# Binding a strand edge and a helical face on a fungal nitroreductase domain

An exposed β-strand needs hydrogen-bond partners for its backbone, while the nonpolar side chains around it need cover from water. The chosen site on a nitroreductase domain-containing protein from *Fibularhizoctonia psychrophila* posed both problems to a 68-residue minibinder.

Target sequence: MQSARVVLLTGAASQNLWAAVRTEFLATLGDNASAVEMHSAKFDGYAAGFGTVLFFEDQATLDKMAAAFPGVPDGFAAFSQNSTGMLQFAVWTALKAEGLGASLQHHGMAPSVAAAITQQLGISADWKNTAIMPFGVPTAEPGEKTFLPIEERVLDFE

Starting binder: SLTYRRFEAPDILGDTVVVRLITDDGDDDEEILKAVLAILLNVSRDEVDRLLGMSDSEVREYFRRRRS

Here is the predicted structure of the unmutated complex.
């Protein structure tokens, strides 16, 4: 099945994508300041990576296949999800084999985030985002922030 | 400035994938970029060097010939 679409972003293009995703996704959290703070830190990490692989399935292609084979009306949606899942795993595994760190994110499941992604990238809205994979050179520790003595980083709330 | 490239290639599972590349010239570690493209296009890093120097029509011909 020839429905798979992939966008590879690096440098500023990747950073600009994450700024757009961040804006729309944080808006879905409403006034939940704790959730906004937690997700904000995660977005900082994603934007700081070397790049981002975005996975899509082309709905226009799937619609053509379903029209050509009407005896399987829901089959192509299932085939599509299985296929994109296998591709995502294979790419993730290959990146890890090259010594790169990667994770799978699903912010594009929110309709406003999906729209922001296709607008930012200048691609058709028929490209349905199935995953967002930030990647980069992993570190043994999260940045330099863990080099301080433990007693200086531990807050006493009592 | 951004650079845009389009590849229609077999993915690492052997299915056809359309890959779009959007990069900022001069900001990227070329070795990491080449490693990732090699994975996505299911080719060697040396082949990525050649593909980046090709026009879109030359890339289409390259992958068409590999499907033989």
């Amino acid at each position: 099945m020839q429905s798979a679409r992939v966008v590879l972003l690096t440098g500023a293009a990747s950073q600009n994508l994450w700024a757009a995703v961040r804006t729309e996704f944080l808006a879905t959290l409403g006034d939940n300041a704790s959730a906004v703070e937690m997700h904000s830190a995660k977005f900082d990490g994603y934007a700081a990576g070397f790049g981002t692989v975005l996975f899509f399935e082309d709905q226009a292609t799937l619609d053509k296949m379903a029209a050509a084979f009407p005896g399987v009306p829901d089959g192509f949606a299932a085939f599509s999800q299985n296929s994109t899942g296998m591709l995502q795993f294979a790419v993730w595994t290959a990146l890890k084999a090259e010594g790169l760190g990667a994770s799978l994110q699903h912010h594009g499941m929110a309709p406003s985030v999906a729209a922001a992604i296709t607008q930012q990238l200048g691609i058709s809205a028929d490209w349905k985002n199935t995953a967002i994979m930030p990647f980069g050179v992993p570190t043994a520790e999260p940045g330099e922030k863990t080099f301080l003595p433990i007693e200086e980083r531990v807050l006493d709330f009592e | 400035s951004l650079t845009y490239r389009r590849f229609e290639a077999p993915d690492i599972l052997g299915d056809t994938v359309v890959v779009r590349l959007i990069t900022d010239d001069g900001d990227d570690d070329e070795e990491i970029l080449k490693a990732v493209l090699a994975i996505l296009l299911n080719v060697s890093r040396d082949e990525v060097d050649r593909l980046l120097g090709m026009s879109d029509s030359e890339v289409r011909e390259y992958f068409r010939r590999r499907r033989s």

The binder's second strand paired with the target backbone from A4 to T10. Its first helix lay against target L8, F50, V91 and L95, and a loop reached target M86 and L87. All structures and binding effects here were computed from models, and none was measured. Each trial made replacements in the binder and was compared with the working design, the best sequence up to that point.

## The paired strand and the adjoining helix

The first trial, D15E/R20I, was predicted to strengthen binding. Binder D15 had only grazed target M1 and S83, whereas the longer glutamate hydrogen-bonded to the M1 backbone. I20, like the arginine before it, paired with target V6 and L8 and lay against W127. Extra reach at 15 and a strand-favoring residue at 20 could each have contributed. Both entered the working design.

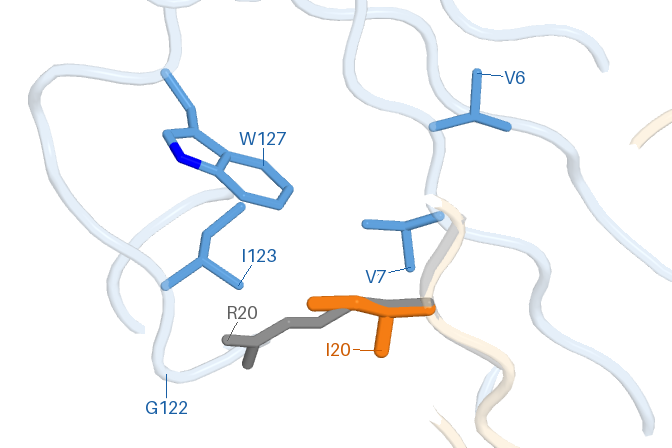
R20I near target V6, V7 and W127, with the old side chain gray, the new one orange and target residues blue. In every panel, a dashed line is a polar contact in that particular model; some don't hold up in repeat predictions, and the text doesn't count them.

D11R/L33W left predicted binding about the same and was not kept. Tryptophan rested against target T10, which leucine had hardly reached, but arginine loosened the contact between position 11 and target L87. Binder L13 also lost target M86 and L87, so gains and losses may have canceled.

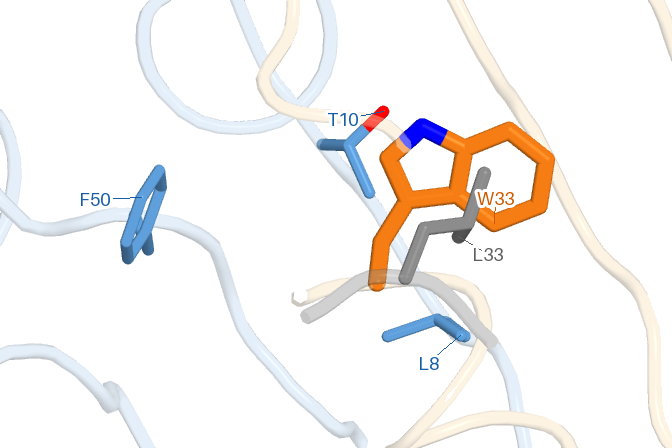
L33W beside target L8, T10 and F50.

V36L was expected to hurt. Leucine met the same target residues as valine, L8, L95 and F135, while binder I39 lost target V91 and binder T23 lost its hydrogen bond to target T10. The additional carbon may have crowded a space that valine already filled, so valine stayed.

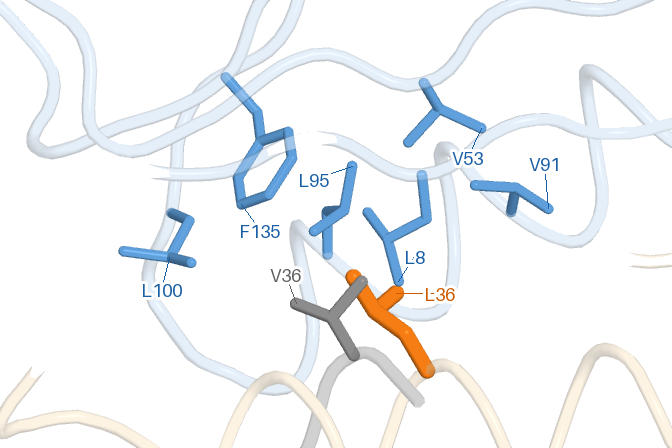
V36L among target L8, L95 and F135.

## The connection between strand and helix

The calculation was indifferent to D24S/D28T, and the working design stood. Serine added a hydrogen bond to the backbone of target A12, while position 28 traded its hydrogen bond with target T10 for contact with F50. One polar interaction had apparently substituted for another.

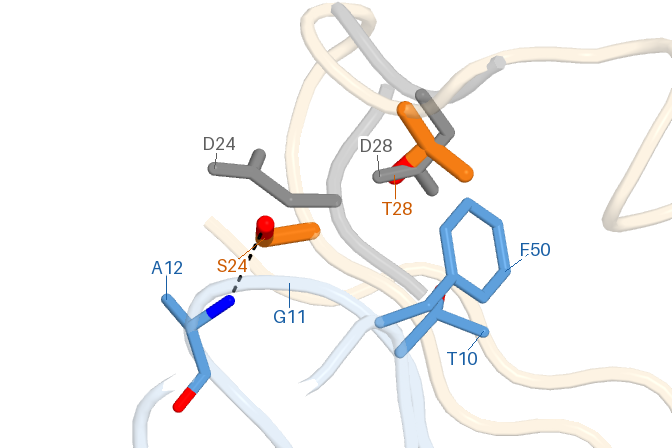
D24S/D28T near target T10, A12 and F50.

D29W was predicted to weaken binding and was dropped. Aspartate had only brushed target F50, whereas tryptophan lay against both F50 and T10. Binder T23 lost its bond to target T10, but it had also done so in the neutral D11R/L33W trial. The contacts alone did not explain the decline.

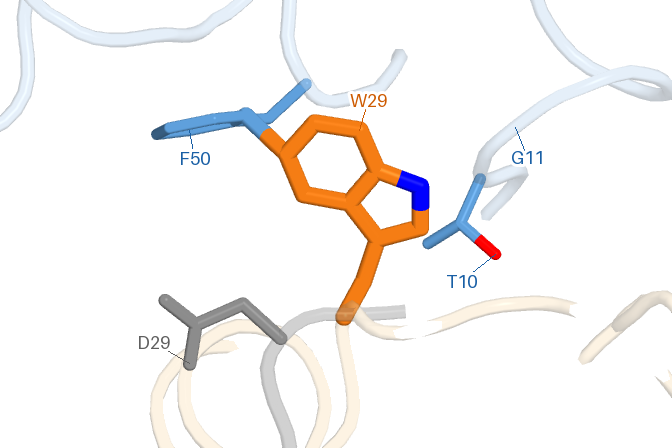
D29W beside target T10 and F50.

With D28E/L37M, predicted binding hardly moved. Glutamate preserved the hydrogen bond to target T10 and added some packing there, and methionine took over leucine's contact with target L8. Both replacements conserved the original chemistry, and neither was retained.

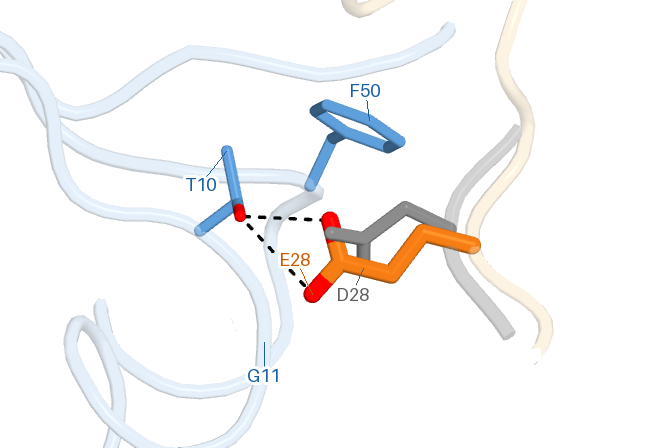
D28E near target T10, G11 and F50.

## The helix face and its neighbors

The I39S variant was expected to be a weaker binder and was set aside. Isoleucine had covered target V91, A94 and L95, while serine offered a hydrogen bond to the backbone of target A90. A small polar group was probably poor compensation for uncovering a hydrophobic patch.

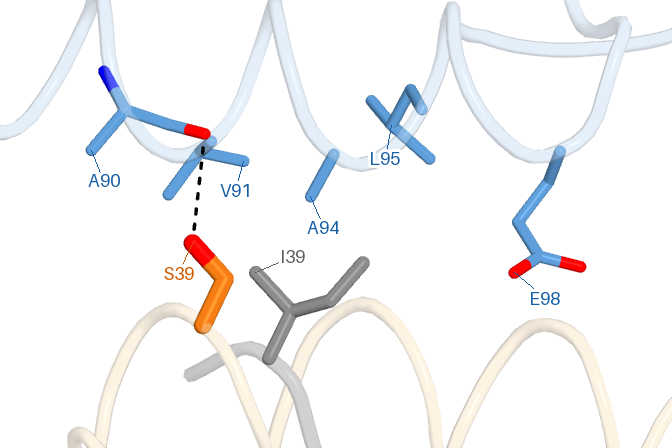
I39S facing target A90, V91, A94 and L95.

V19M/L33E made no appreciable difference to predicted binding and was not adopted. Methionine made fuller contact with target V6, and glutamate settled against target F50, but binder L40 lost V6. Acceptance of a charge at 33 suggested that this position was not deeply buried.

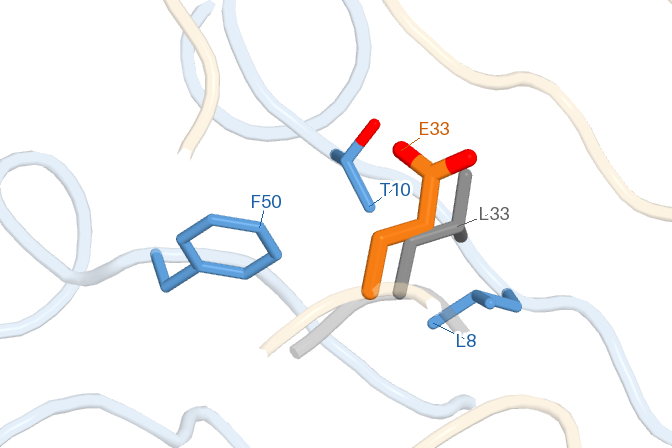
L33E beside target L8, T10 and F50.

V19A/L40Y was strongly disfavored by the calculation and was discarded. Binder V19 had lightly touched target V6, and L40 had nestled among target V6, L8 and V91. The variant could not be placed reliably on the target, so its contacts were unknown. Tyrosine may have been too bulky, although the alanine could also have contributed.

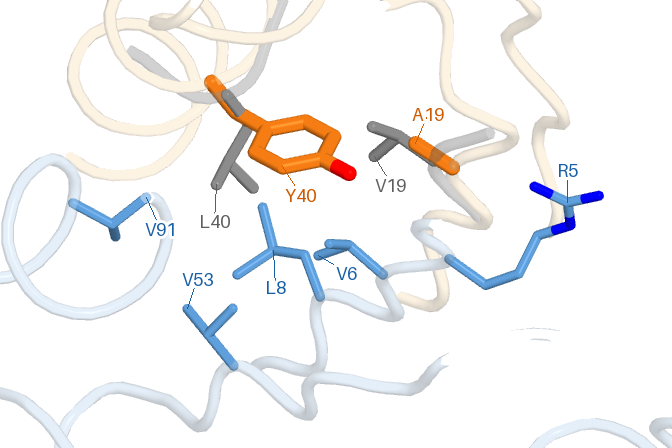
V19A/L40Y with target V6, L8 and V91.

L40F, tried alone, was predicted to bind far worse. The ring kept target V6 and V91 and reached V53, but no longer met L8. Binder V36 lost target L95, and binder I39 lost V91. An aromatic residue here seemed to disturb the seating of the helix, and leucine remained.

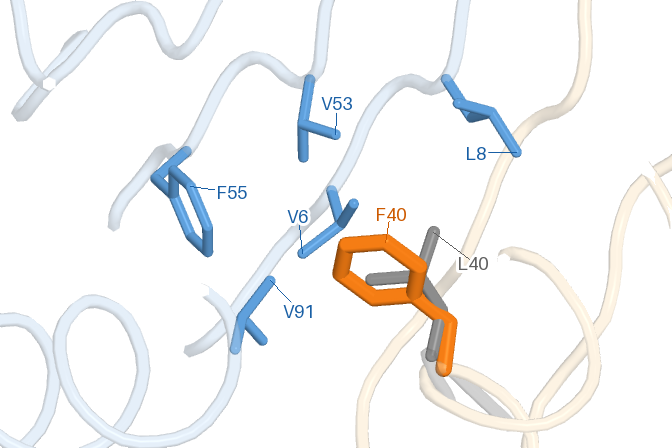
L40F among target V6, L8, V53 and V91.

I20R/I32A was expected to hurt binding and went no further. The restored arginine kept the strand pairing and touched target I123 as well as W127. Alanine at 32 still met target F50 but fell short of L100. Lost hydrophobic cover was a plausible cause, though the two effects could not be separated.

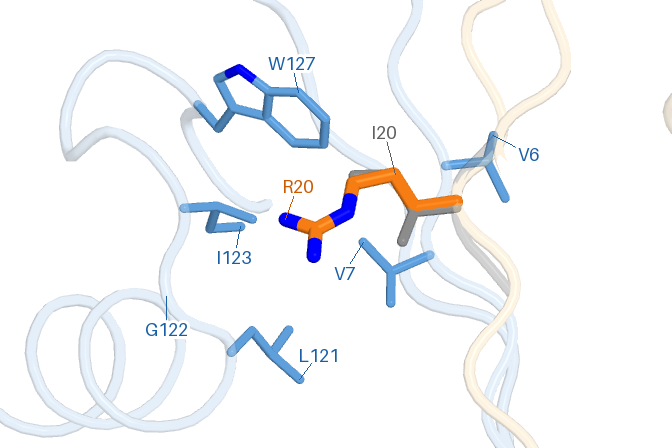
I20R near target V6, I123 and W127.

For L33I/I39M, the prediction was essentially unchanged, as was the working design. Isoleucine leaned on target T10, and methionine shifted from target V91 and L95 toward A90 while keeping A94. Taken with the serine result, this suggested that position 39 needed nonpolar bulk more than an exact shape.

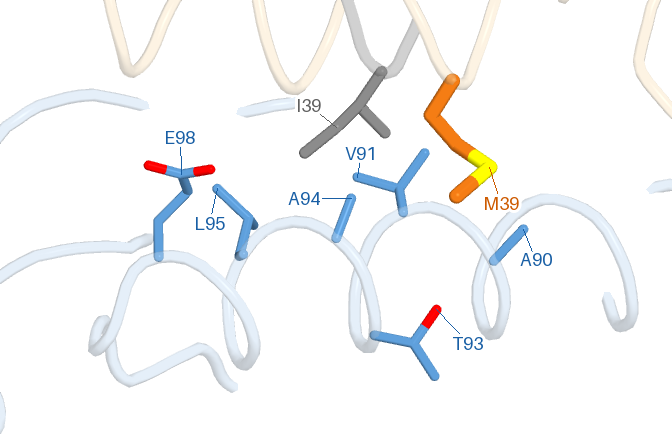
I39M facing target A90, V91, A94 and L95.

## The end of the paired strand

D24Y neither strengthened nor weakened predicted binding and was not kept. Aspartate had skimmed target T10 and A12, whereas tyrosine covered A12 and A13 and hydrogen-bonded to N16. Binder I22 lost target A13, so the ring may partly have taken over a neighbor's role.

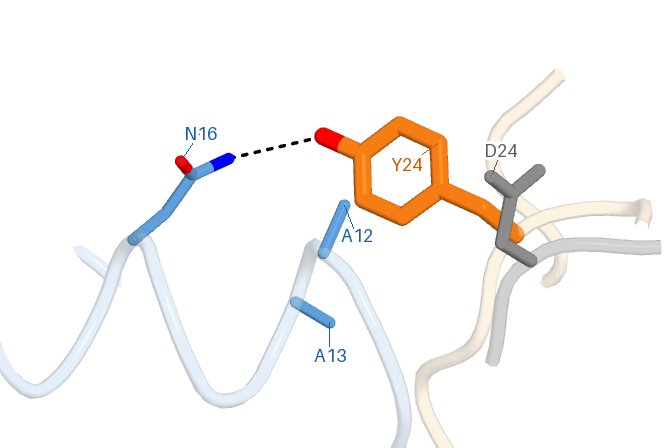
D24Y beside target A12, A13 and N16.

D24P was predicted to bind better and became part of the working design. Proline sat against target G11, and binder L33 closed onto target T10. Serine and tyrosine had also removed the charge without a net gain, so the benefit more likely came from proline's shape or its restraint of the backbone.

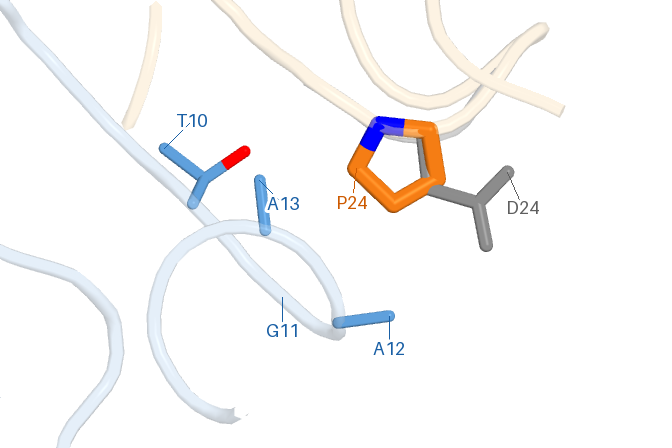
D24P near target T10, G11 and A12.

## The interface center and its flanks

V18I/V36I was predicted to weaken binding greatly and was rejected. I18 retained the pairing with target A4 and V6 and the contact with R5, and I36 still met target L8, L95 and F135. Elsewhere, binder D11 and L13 lost target L87, and binder V17 lost V6. The earlier leucine result pointed to crowding at 36, but position 18 could have shared responsibility.

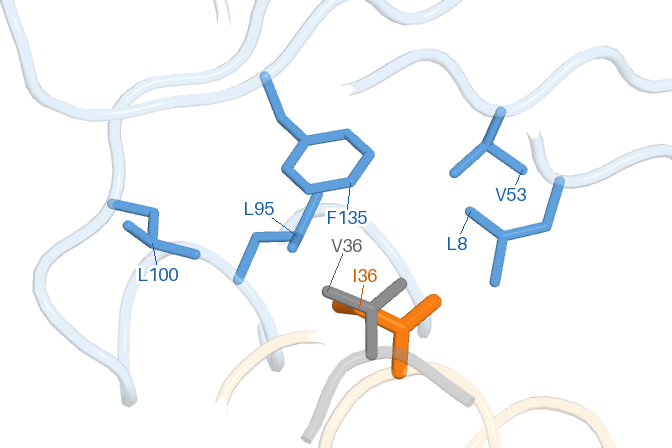
V36I among target L8, L95 and F135.

The calculation disfavored L37G, so leucine was retained. It had rested against target L8, whereas glycine made no persistent contact. Glycine also tends to destabilize helices. Either effect would fit the earlier tolerance of methionine, which is both nonpolar and well suited to a helix.

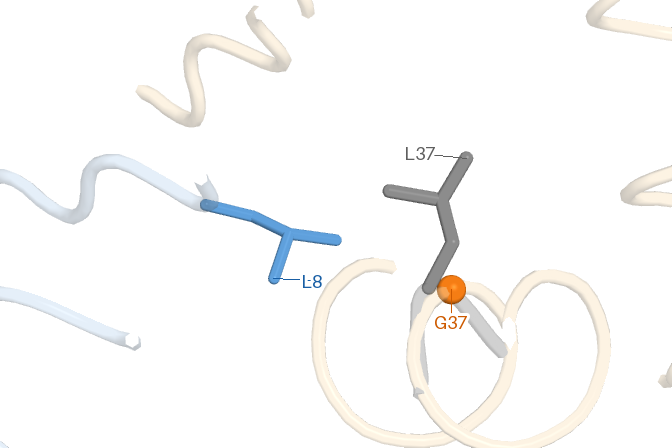
L37G opposite target L8.

The I22P/I39M variant was expected to be a much weaker binder and was abandoned. Binder I22 had formed backbone hydrogen bonds with target L8 and T10 and touched V7, L9 and A13. Proline, which has no amide hydrogen, kept only the L9 contact. Methionine preserved contact with target A94 and L95 and had been tolerated before, making broken strand pairing the likelier cause.

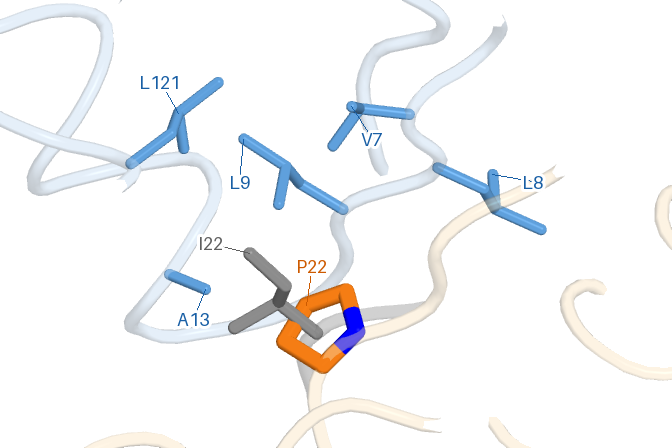
I22P beside target V7, L8, L9 and A13.

D11S/L13V was expected to help, and both replacements were carried forward. Serine touched target L87 more lightly than aspartate had, and valine kept leucine's contacts with target M86 and L87. No added contact explained the gain. Removing a charge beside a hydrophobic surface or easing the fit of the loop may have contributed.

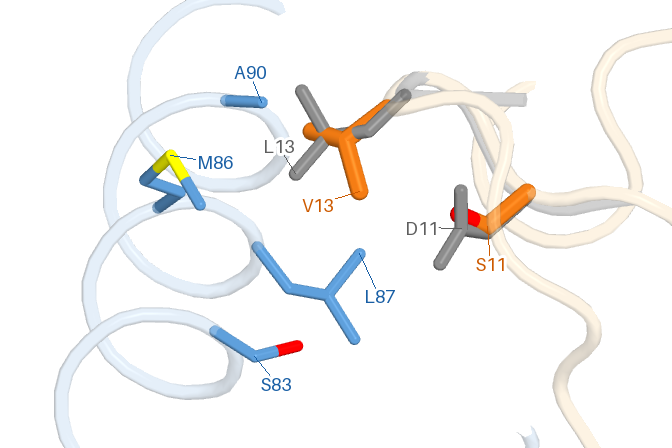
D11S/L13V near target M86, L87 and A90.

V18T/R45K gave about the same predicted binding and was not adopted. Threonine, branched like valine, preserved the pairing with target A4 and V6 and the contact with R5. Lysine formed a salt bridge with target E98, which arginine had scarcely reached in the working design. Such a bridge may yield little because both charges must give up water.

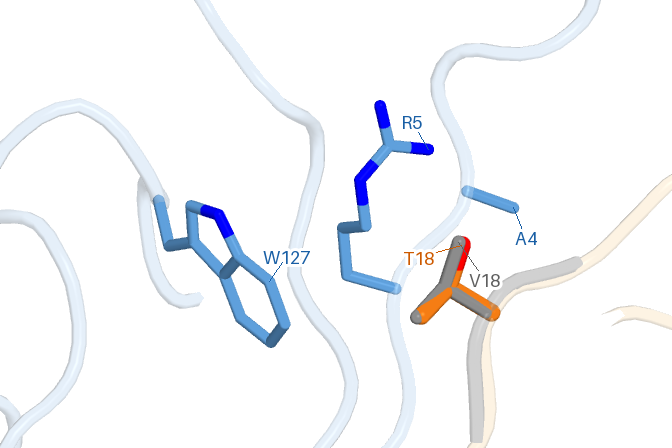
V18T beside target A4, R5 and W127.

## The assembled interface

The best design carried D11S/L13V/D15E/R20I/D24P. It was predicted to bind far better than the starting sequence, and its interface was modelled with confidence.

Final binder: SLTYRRFEAPSIVGETVVVILITPDGDDDEEILKAVLAILLNVSRDEVDRLLGMSDSEVREYFRRRRS

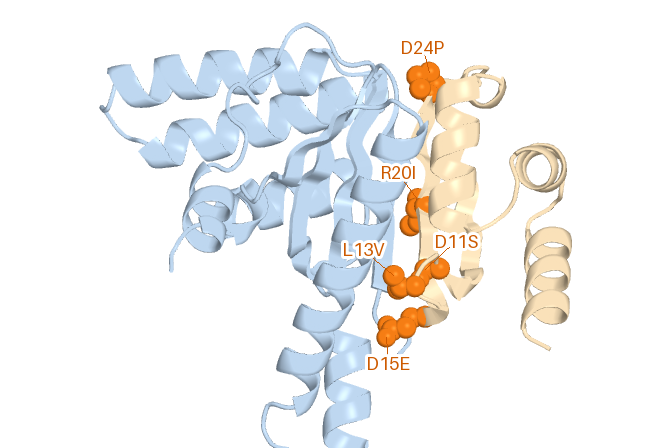
The final complex, with the target pale blue, the binder pale orange and side chains that differ from the start shown as orange spheres.

The predictions favored an unbroken strand, with binder V18, I20 and I22 hydrogen-bonded to the backbone of target A4, V6, L8 and T10. Proline was favored at 24, beyond this pairing, but the variant placing it at 22 fared very poorly. Toward the target's N-terminus, the favored design had glutamate at 15, and a small neutral residue at 11 accompanied valine at 13 beside target M86 and L87.

On the helix, the predictions favored aliphatic side chains of matching size: valine at 36 against target L8, L95 and F135, and leucine at 40 against target V6, L8 and V91. Positions 37 and 39 called for nonpolar bulk, with methionine tolerated in paired replacements, and isoleucine at 32 covered target F50 and L100. Position 33 appeared permissive. The replacements to avoid were larger residues at 36, aromatic rings at 40, glycine at 37, serine at 39 and tryptophan at 29.